Designing a Minibinder Against CbtA

The surface this binder covers is a patch of helices and adjoining loops on CbtA, a cytoskeleton-binding toxin from Escherichia coli. The patch offers hydrophobic side chains, exposed backbone groups and a few charges. The binder is a helical protein of 92 residues. All the structures and binding outcomes described here come from computation, and none has been measured.

Target sequence: MKTLPVLPGQAASSRPSPVEIWQILLSRLLDQHYGLTLNDTPFADERVIEQHIEAGISLCDAVNFLVEKYALVRTDQPGFSACTRSQLINSIDILRARRATGLMTRDNYRTVNNITLGKYPEAK

Starting binder: LRRQARRFRRKIRRAAAEERRELESMTPRQMADALEGFELRLGNHVKAFLLQLESEAGGNRRGFRRARRSVLREERRQLGALRRIVRRALAQ

Predicted structure:
């Protein structure tokens, strides 16, 4: 086993905070699947992100709430998928975003998994 | 409301101009596929903007409806222009 884990409050440059993890993943998910940025949504405000994390809301549910509220349409599945699937994201989309953003490192794996599943209060 | 809508219409025009430049390097089939994606993305942007604008309008329903109409008209105008470019390319 390696030495002690990274202490709470360490700068994002070495380990991203829960808010930063959400910002990175939300940005990726919104852009990839809906062509939006954080600034197009309430998640531009870090306090909104903090409230969702503290409430134990999963990342998937947070995005899907926006999709339903804004009546968003997926932009990344033209053709067959657009005809036969809901406009919501699913766990596969979350897994792909975690891989694409580079957050699934040995040091971050557990934290990223817990935060995206809404289990952050256990770490606090 | 008028200032926010004017600013957003400029964003629509800029996004459409950028899309037009990107189409220049594409085959006609690629242009058609790219335009389809752009229409969906722009539509999502417009939906998000109008929902936020409505919440900020408060009781000023007339002002909101006027601003909404201007944004939707600009969206239609820009998409129409891009569609004509793609249609012309496909006809060749």
């Amino acid at each position: 086993m390696k030495t002690l884990p990274v202490l709470p409050g360490q700068a994002a440059s070495s380990r991203p905070s829960p808010v930063e993890i959400w910002q990175i993943l939300l940005s990726r998910l919104l852009d990839q699947h809906y062509g939006l940025t954080l600034n197009d949504t309430p998640f531009a405000d870090e306090r909104v992100i903090e409230q969702h994390i503290e409430a134990g809301i999963s990342l998937c549910d947070a995005v899907n709430f926006l999709v339903e509220k804004y009546a968003l349409v997926r932009t990344d599945q033209p053709g067959f998928s657009a005809c036969t699937r809901s406009q919501l994201i699913n766990s596969i989309d979350i897994l792909r975003a975690r891989r694409a953003t580079g957050l699934m490192t040995r040091d971050n794996y557990r934290t990223v998994n817990n935060i995206t599943l809404g289990k952050y209060p256990e770490a606090k | 409301l008028r200032r926010q809508a004017r600013r957003f219409r400029r964003k629509i025009r800029r996004a459409a101009a950028e899309e037009r430049r990107e189409l220049e390097s594409m085959t006609p089939r690629q242009m058609a596929d790219a335009l389809e994606g752009f229409e969906l993305r722009l539509g999502n942007h417009v939906k998000a903007f109008l929902l936020q604008l409505e919440s900020e309008a408060g009781g000023n329903r007339r002002g909101f409806r006027r601003a909404r109409r201007s944004v939707l008209r600009e969206e239609r105008r820009q998409l129409g222009a891009l569609r004509r470019i793609v249609r012309r390319a496909l006809a060749q």

The starting binder lays its second helix across the patch. Its N44 hydrogen-bonds to the backbone of target Y34 and V73 and rests against target L36 and L72, flanked by binder L40, R41, H45, K47, A48 and L51. Each candidate is made from the incumbent, the best design so far, and compared with it. Mutations always refer to the binder.

Candidate 1 combines H45M and Q52M. Binder H45 touches target L36 and hydrogen-bonds to target D40 and the G35 backbone, while Q52 has no lasting contact. Computed binding is about unchanged, and the incumbent stays. M45 keeps only the L36 contact, but binder K11 gains a salt bridge to target D40, and binder E36 a hydrogen bond to the target G79 backbone. These gains may offset the lost bonds.

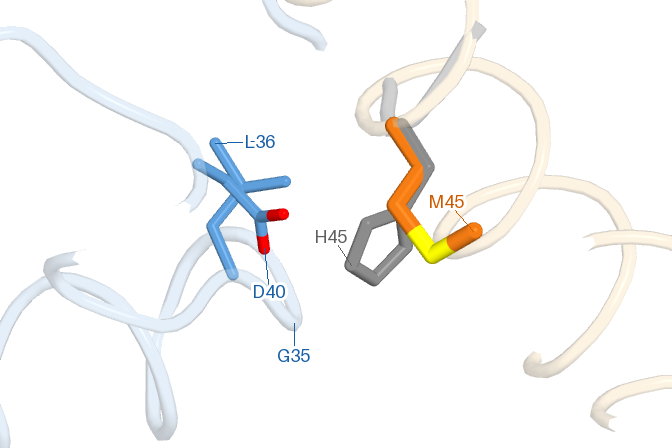
H45M beside target G35, L36 and D40, with the old side chain gray, the new one orange and target residues blue. In every panel, a dashed line is a polar contact in that particular model; the description keeps to bonds found in a majority of the models.

Candidate 2 pairs H45Y with L51V, replacing the same histidine and a leucine that lies against target K69 and Y70. It scores far below the incumbent. The binder can no longer be placed reliably, so contacts cannot show whether the larger ring or the shorter, branched valine is responsible.

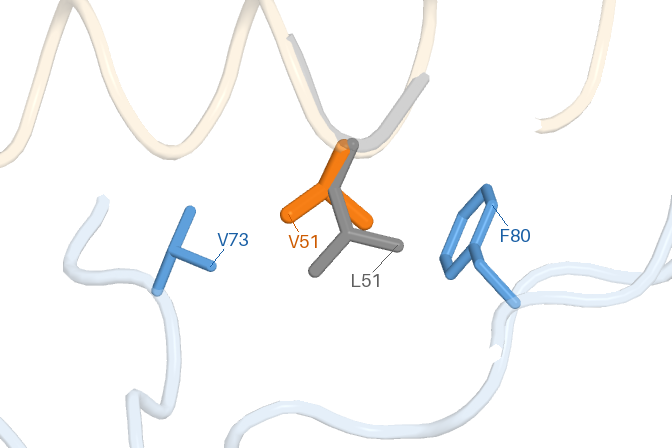
L51V with target V73 and F80, the old binder superimposed on the new pose.

Candidate 3 carries A32P, E36Q, G37T and H45M. Of the old residues, only H45 holds the target, at G35, L36 and D40. Computed binding goes up, and all four mutations enter the incumbent. M45 rests on target L36, and binder K11 again pairs with target D40. Q36 and T37 graze target G79 and T75, respectively, while binder R41 leaves T75. Since H45M brings no net gain in candidate 1, the other mutations probably contribute, though none is isolated.

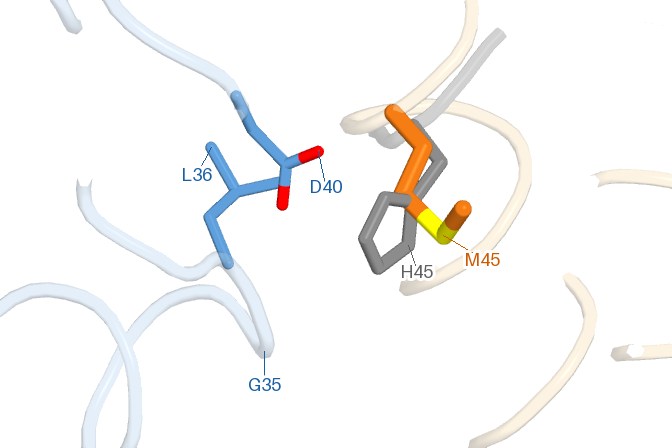
H45M with target G35, L36 and D40.

Candidate 4 introduces N44M, K47L, A48F and L51F. N44 bonds to the target backbone at Y34 and V73, and K47 at A71; K47, A48 and L51 all touch target Y70. The set is computed to be strongly unfavorable, with no dependable binding geometry. Hydrophobic side chains cannot replace those hydrogen bonds, which is one plausible cause, and crowding by the new rings is another.

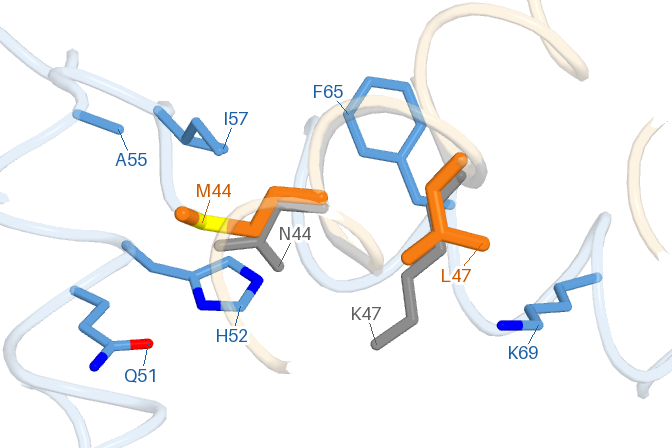
N44M and K47L with target Q51, H52, A55, I57, F65 and K69, the old binder superimposed on the new pose.

Candidate 5 makes K11Y, L40N, N44F and L51E. Besides the backbone-bonding N44, these replace the partners of target D40 (K11), V73 and T75 (L40), and K69 and Y70 (L51). Computed binding goes down sharply, and the binder's position becomes uncertain. A salt bridge, hydrogen bonds and nonpolar packing are all at stake, so no single mutation can be blamed.

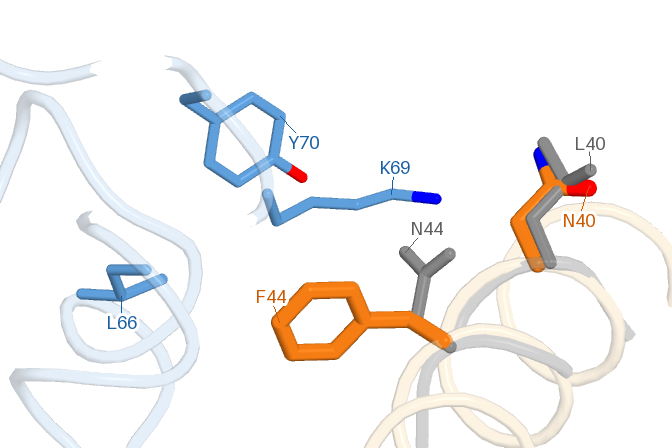
N44F and L40N with target L66, K69 and Y70, the old binder overlaid on the new pose.

Candidate 6 contains F8H, T37G, F38V and M45H. Neither phenylalanine steadily meets the target, T37 brushes target T75, and M45 lies on target L36. It is inferior by the score. H45 recovers its hydrogen bonds and binder R41 returns to T75, but the K11 salt bridge disappears and binder L40 loses target V73. Histidine may compete with K11 for target D40, and replacing the phenylalanines could also disturb the binder's own packing.

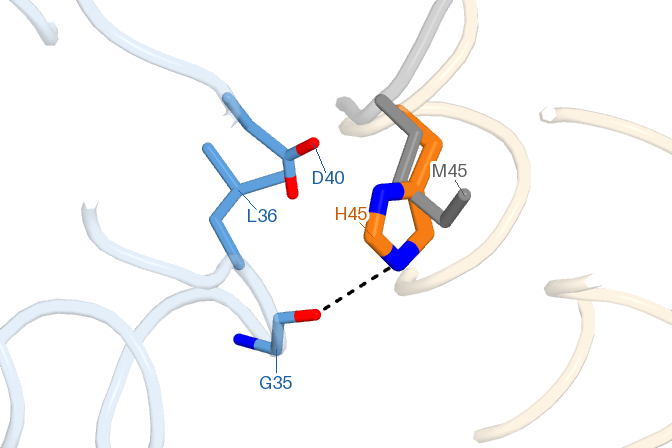
M45H with target G35, L36 and D40.

Candidate 7 brings together L40Y, R41H, K47Y and A48F. L40 covers target V73 and T75, R41 meets target G35, and the other two lie on target Y70, with K47 also bonding to target A71. It scores far below the incumbent and yields no trustworthy pose. Four new rings on the binding face may keep the helix from seating.

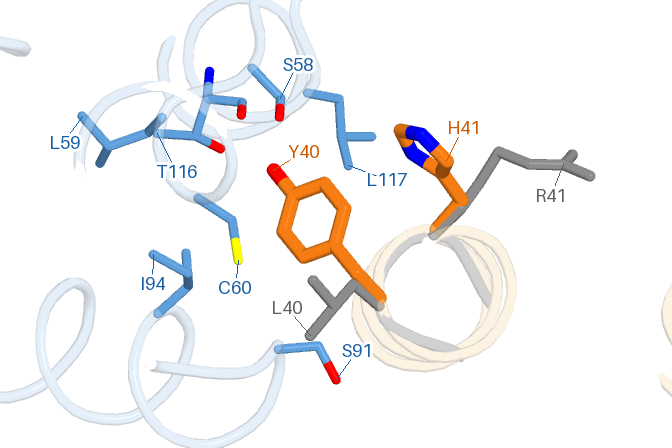
L40Y and R41H with target S58, L59, C60, S91, I94, T116 and L117, the old binder overlaid on the new pose.

Candidate 8 has R41S, K47S, A48L and Q52S. The first three replace the contacts with target G35, Y70 and A71 just described, while Q52 skims target D40, T41, P42 and Y70. Computed binding goes down slightly. The binder shifts, and L48 reaches target L36, D40, Y70 and L72, while binder E18 and E22 meet target M1. However, S47 lacks the bond to A71, and binder L40 loses target V73. The added contacts may repay much of that loss.

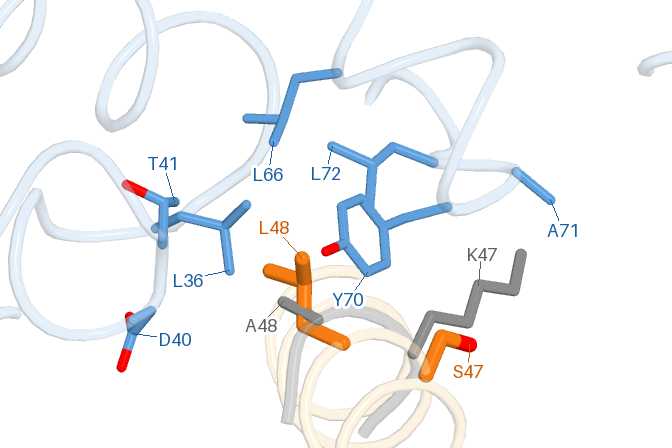
A48L and K47S with target L36, D40, T41, L66, Y70, A71 and L72.

Candidate 9 applies K47F and Q52K to the lysine that bonds to target A71 and the glutamine near target T41 and P42. It is greatly inferior by the score, and its placement is unreliable. Losing the backbone bond seems an incomplete explanation, because candidate 8 loses it at little net cost. Bulk at binder position 47 or positive charge at 52 may add to the harm.

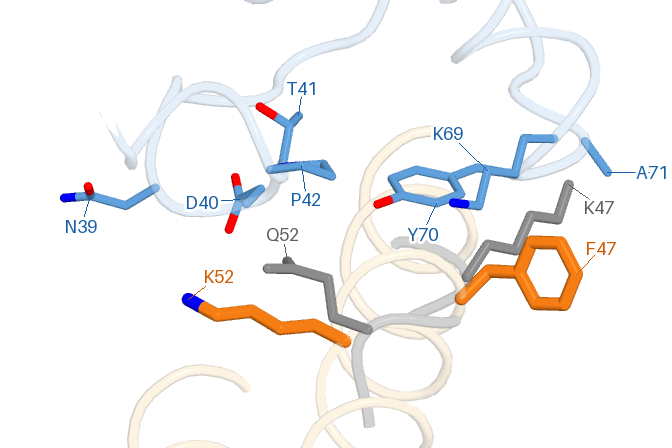
K47F and Q52K with target N39, D40, T41, P42, K69, Y70 and A71.

Candidate 10 joins R2E to Q52M. R2 has no regular target partner, and Q52 lightly touches target D40 through P42 and Y70. The pair is computed to be probably unfavorable and is not kept. Neither new residue holds the target. Binder R41 gains target T75 and a salt bridge to target D31, while binder L40 loses T75. These exchanges do not clearly explain the result.

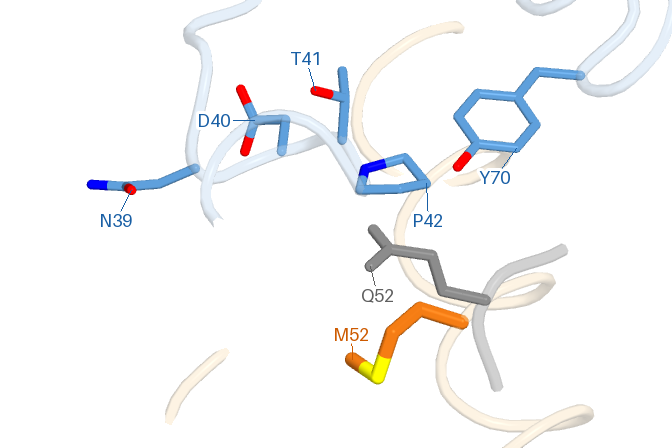
Q52M with target N39, D40, T41, P42 and Y70.

Candidate 11 combines L51S with Q52M, changing the leucine on target K69 and Y70 and the same loosely placed glutamine. It is superior by the score and becomes the incumbent. S51 touches only Y70, and M52 has no persistent partner, so added contact does not explain the gain. Because Q52M appears earlier without net benefit, serine is the likelier contributor, although the two may act together.

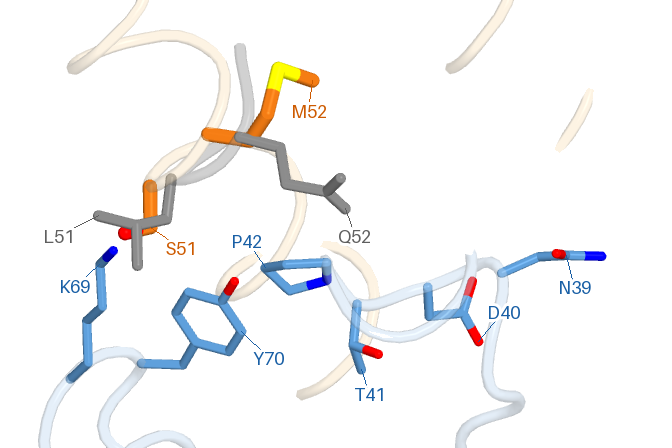
Q52M and L51S with target N39, D40, T41, P42, K69 and Y70.

Candidate 12 carries E18D, Q36E, T37G and S51L. In the incumbent, E18 and Q36 make no stable contact, T37 grazes target T75, and S51 meets target Y70. Computed binding goes down. L51 regains target K69, E36 brushes target P78 and binder R41 reaches T75, but binder M45 loses target L36. The result fits a preference for serine at 51 or threonine at 37 without separating them.

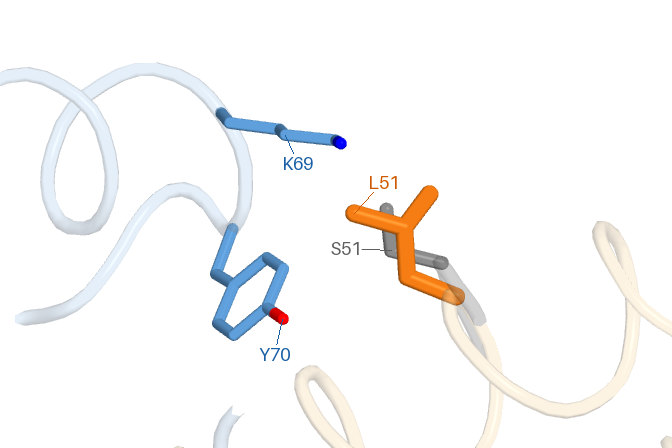
S51L with target K69 and Y70.

Candidate 13 makes the single mutation S55D, at a serine farther along the second helix with no steady partner. It scores above the incumbent and replaces it. D55 forms a salt bridge with target K69, and binder M52 now lies against target T41. The gain belongs to this one mutation, most likely because it puts a negative charge within reach of the lysine.

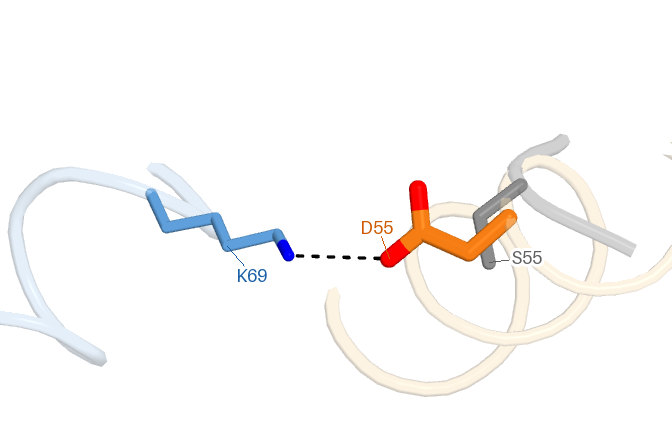
S55D with target K69.

Candidate 14 pairs R41T with S51K, at residues touching target G35 and Y70, respectively. It is computed to be unfavorable. T41 on the binder keeps the G35 contact, K51 touches target K69 and Y70, and binder Q36 bonds to the target P78 backbone. Binder M52, however, loses target T41 and P42. That loss, or repulsion between the two lysines, may outweigh the gains.

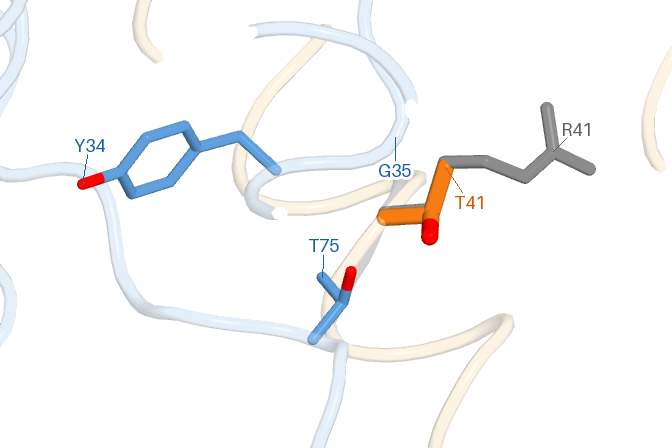
R41T with target Y34, G35 and T75.

Candidate 15 introduces M52V alone, where methionine rests on target T41 and P42. It scores below the incumbent. Valine only grazes target Y70, and binder R41 trades target G35 for T75. Valine is probably too short to reach the methionine's partners, and its branching is also less suited to a helix.

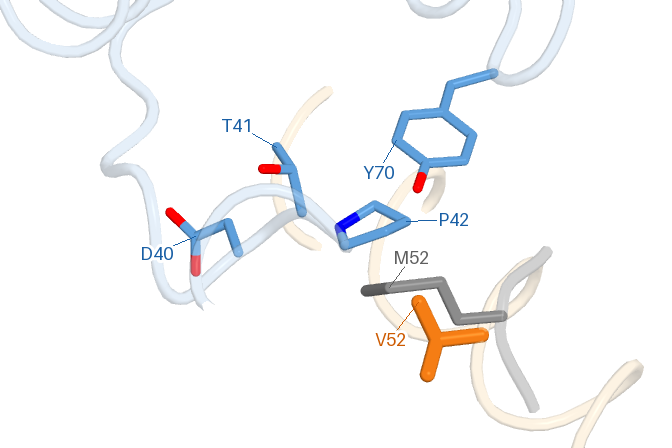
M52V with target D40, T41, P42 and Y70.

Candidate 16 makes E22K, reversing a charge on the first helix at a residue with no lasting target contact. It scores about level with the incumbent, which stays. K22 also finds no partner, which probably explains the tolerance, although binder L40 loses target V73.

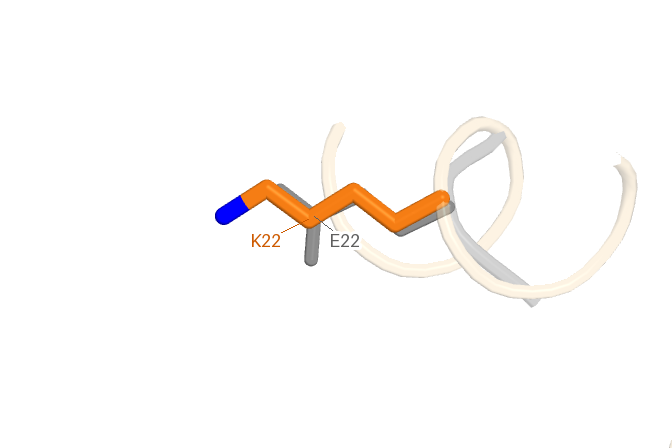
E22K, with no target residue near enough to draw.

The best design is candidate 13, which carries A32P, E36Q, G37T, H45M, L51S, Q52M and S55D. Its computed binding is far above that of the start, and its interface is predicted with confidence.

Final binder: LRRQARRFRRKIRRAAAEERRELESMTPRQMPDALQTFELRLGNMVKAFLSMLEDEAGGNRRGFRRARRSVLREERRQLGALRRIVRRALAQ

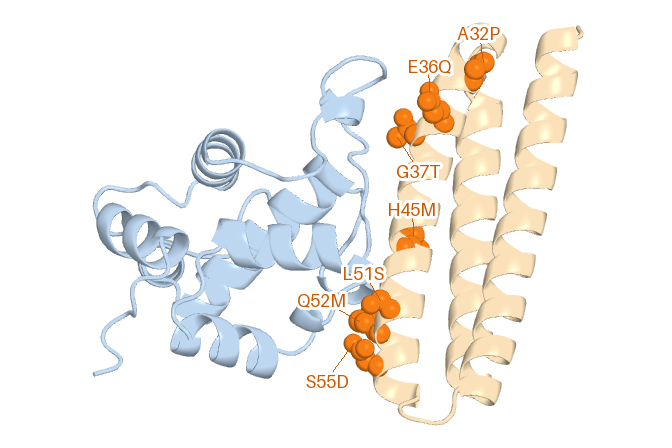
The whole final complex, with the target pale blue, the binder pale orange and side chains that differ from the start as orange spheres.

The predictions favor a binder helix that combines backbone hydrogen bonds with close packing. At its center, N44 bonds to target Y34 and V73, and K47 to target A71. Around them, nonpolar L40 covers target V73 and T75, R41 lies on target G35, and M45 on target L36, while small A48 and S51 fit against target Y70. Complementary charges complete the interface, with binder K11 facing target D40 and binder D55 facing target K69. The clearest evidence, from single mutations, supports aspartate at 55 and a long, flexible methionine over valine at 52, where it reaches target T41 and P42.

The predictions disfavor sets of mutations that put aromatic rings on the central binding face, replace N44 with a hydrophobic residue, return position 37 to glycine, or place leucine or lysine at 51 instead of serine. Because those mutations come in groups, each warning is firmer for the combination than for any one residue.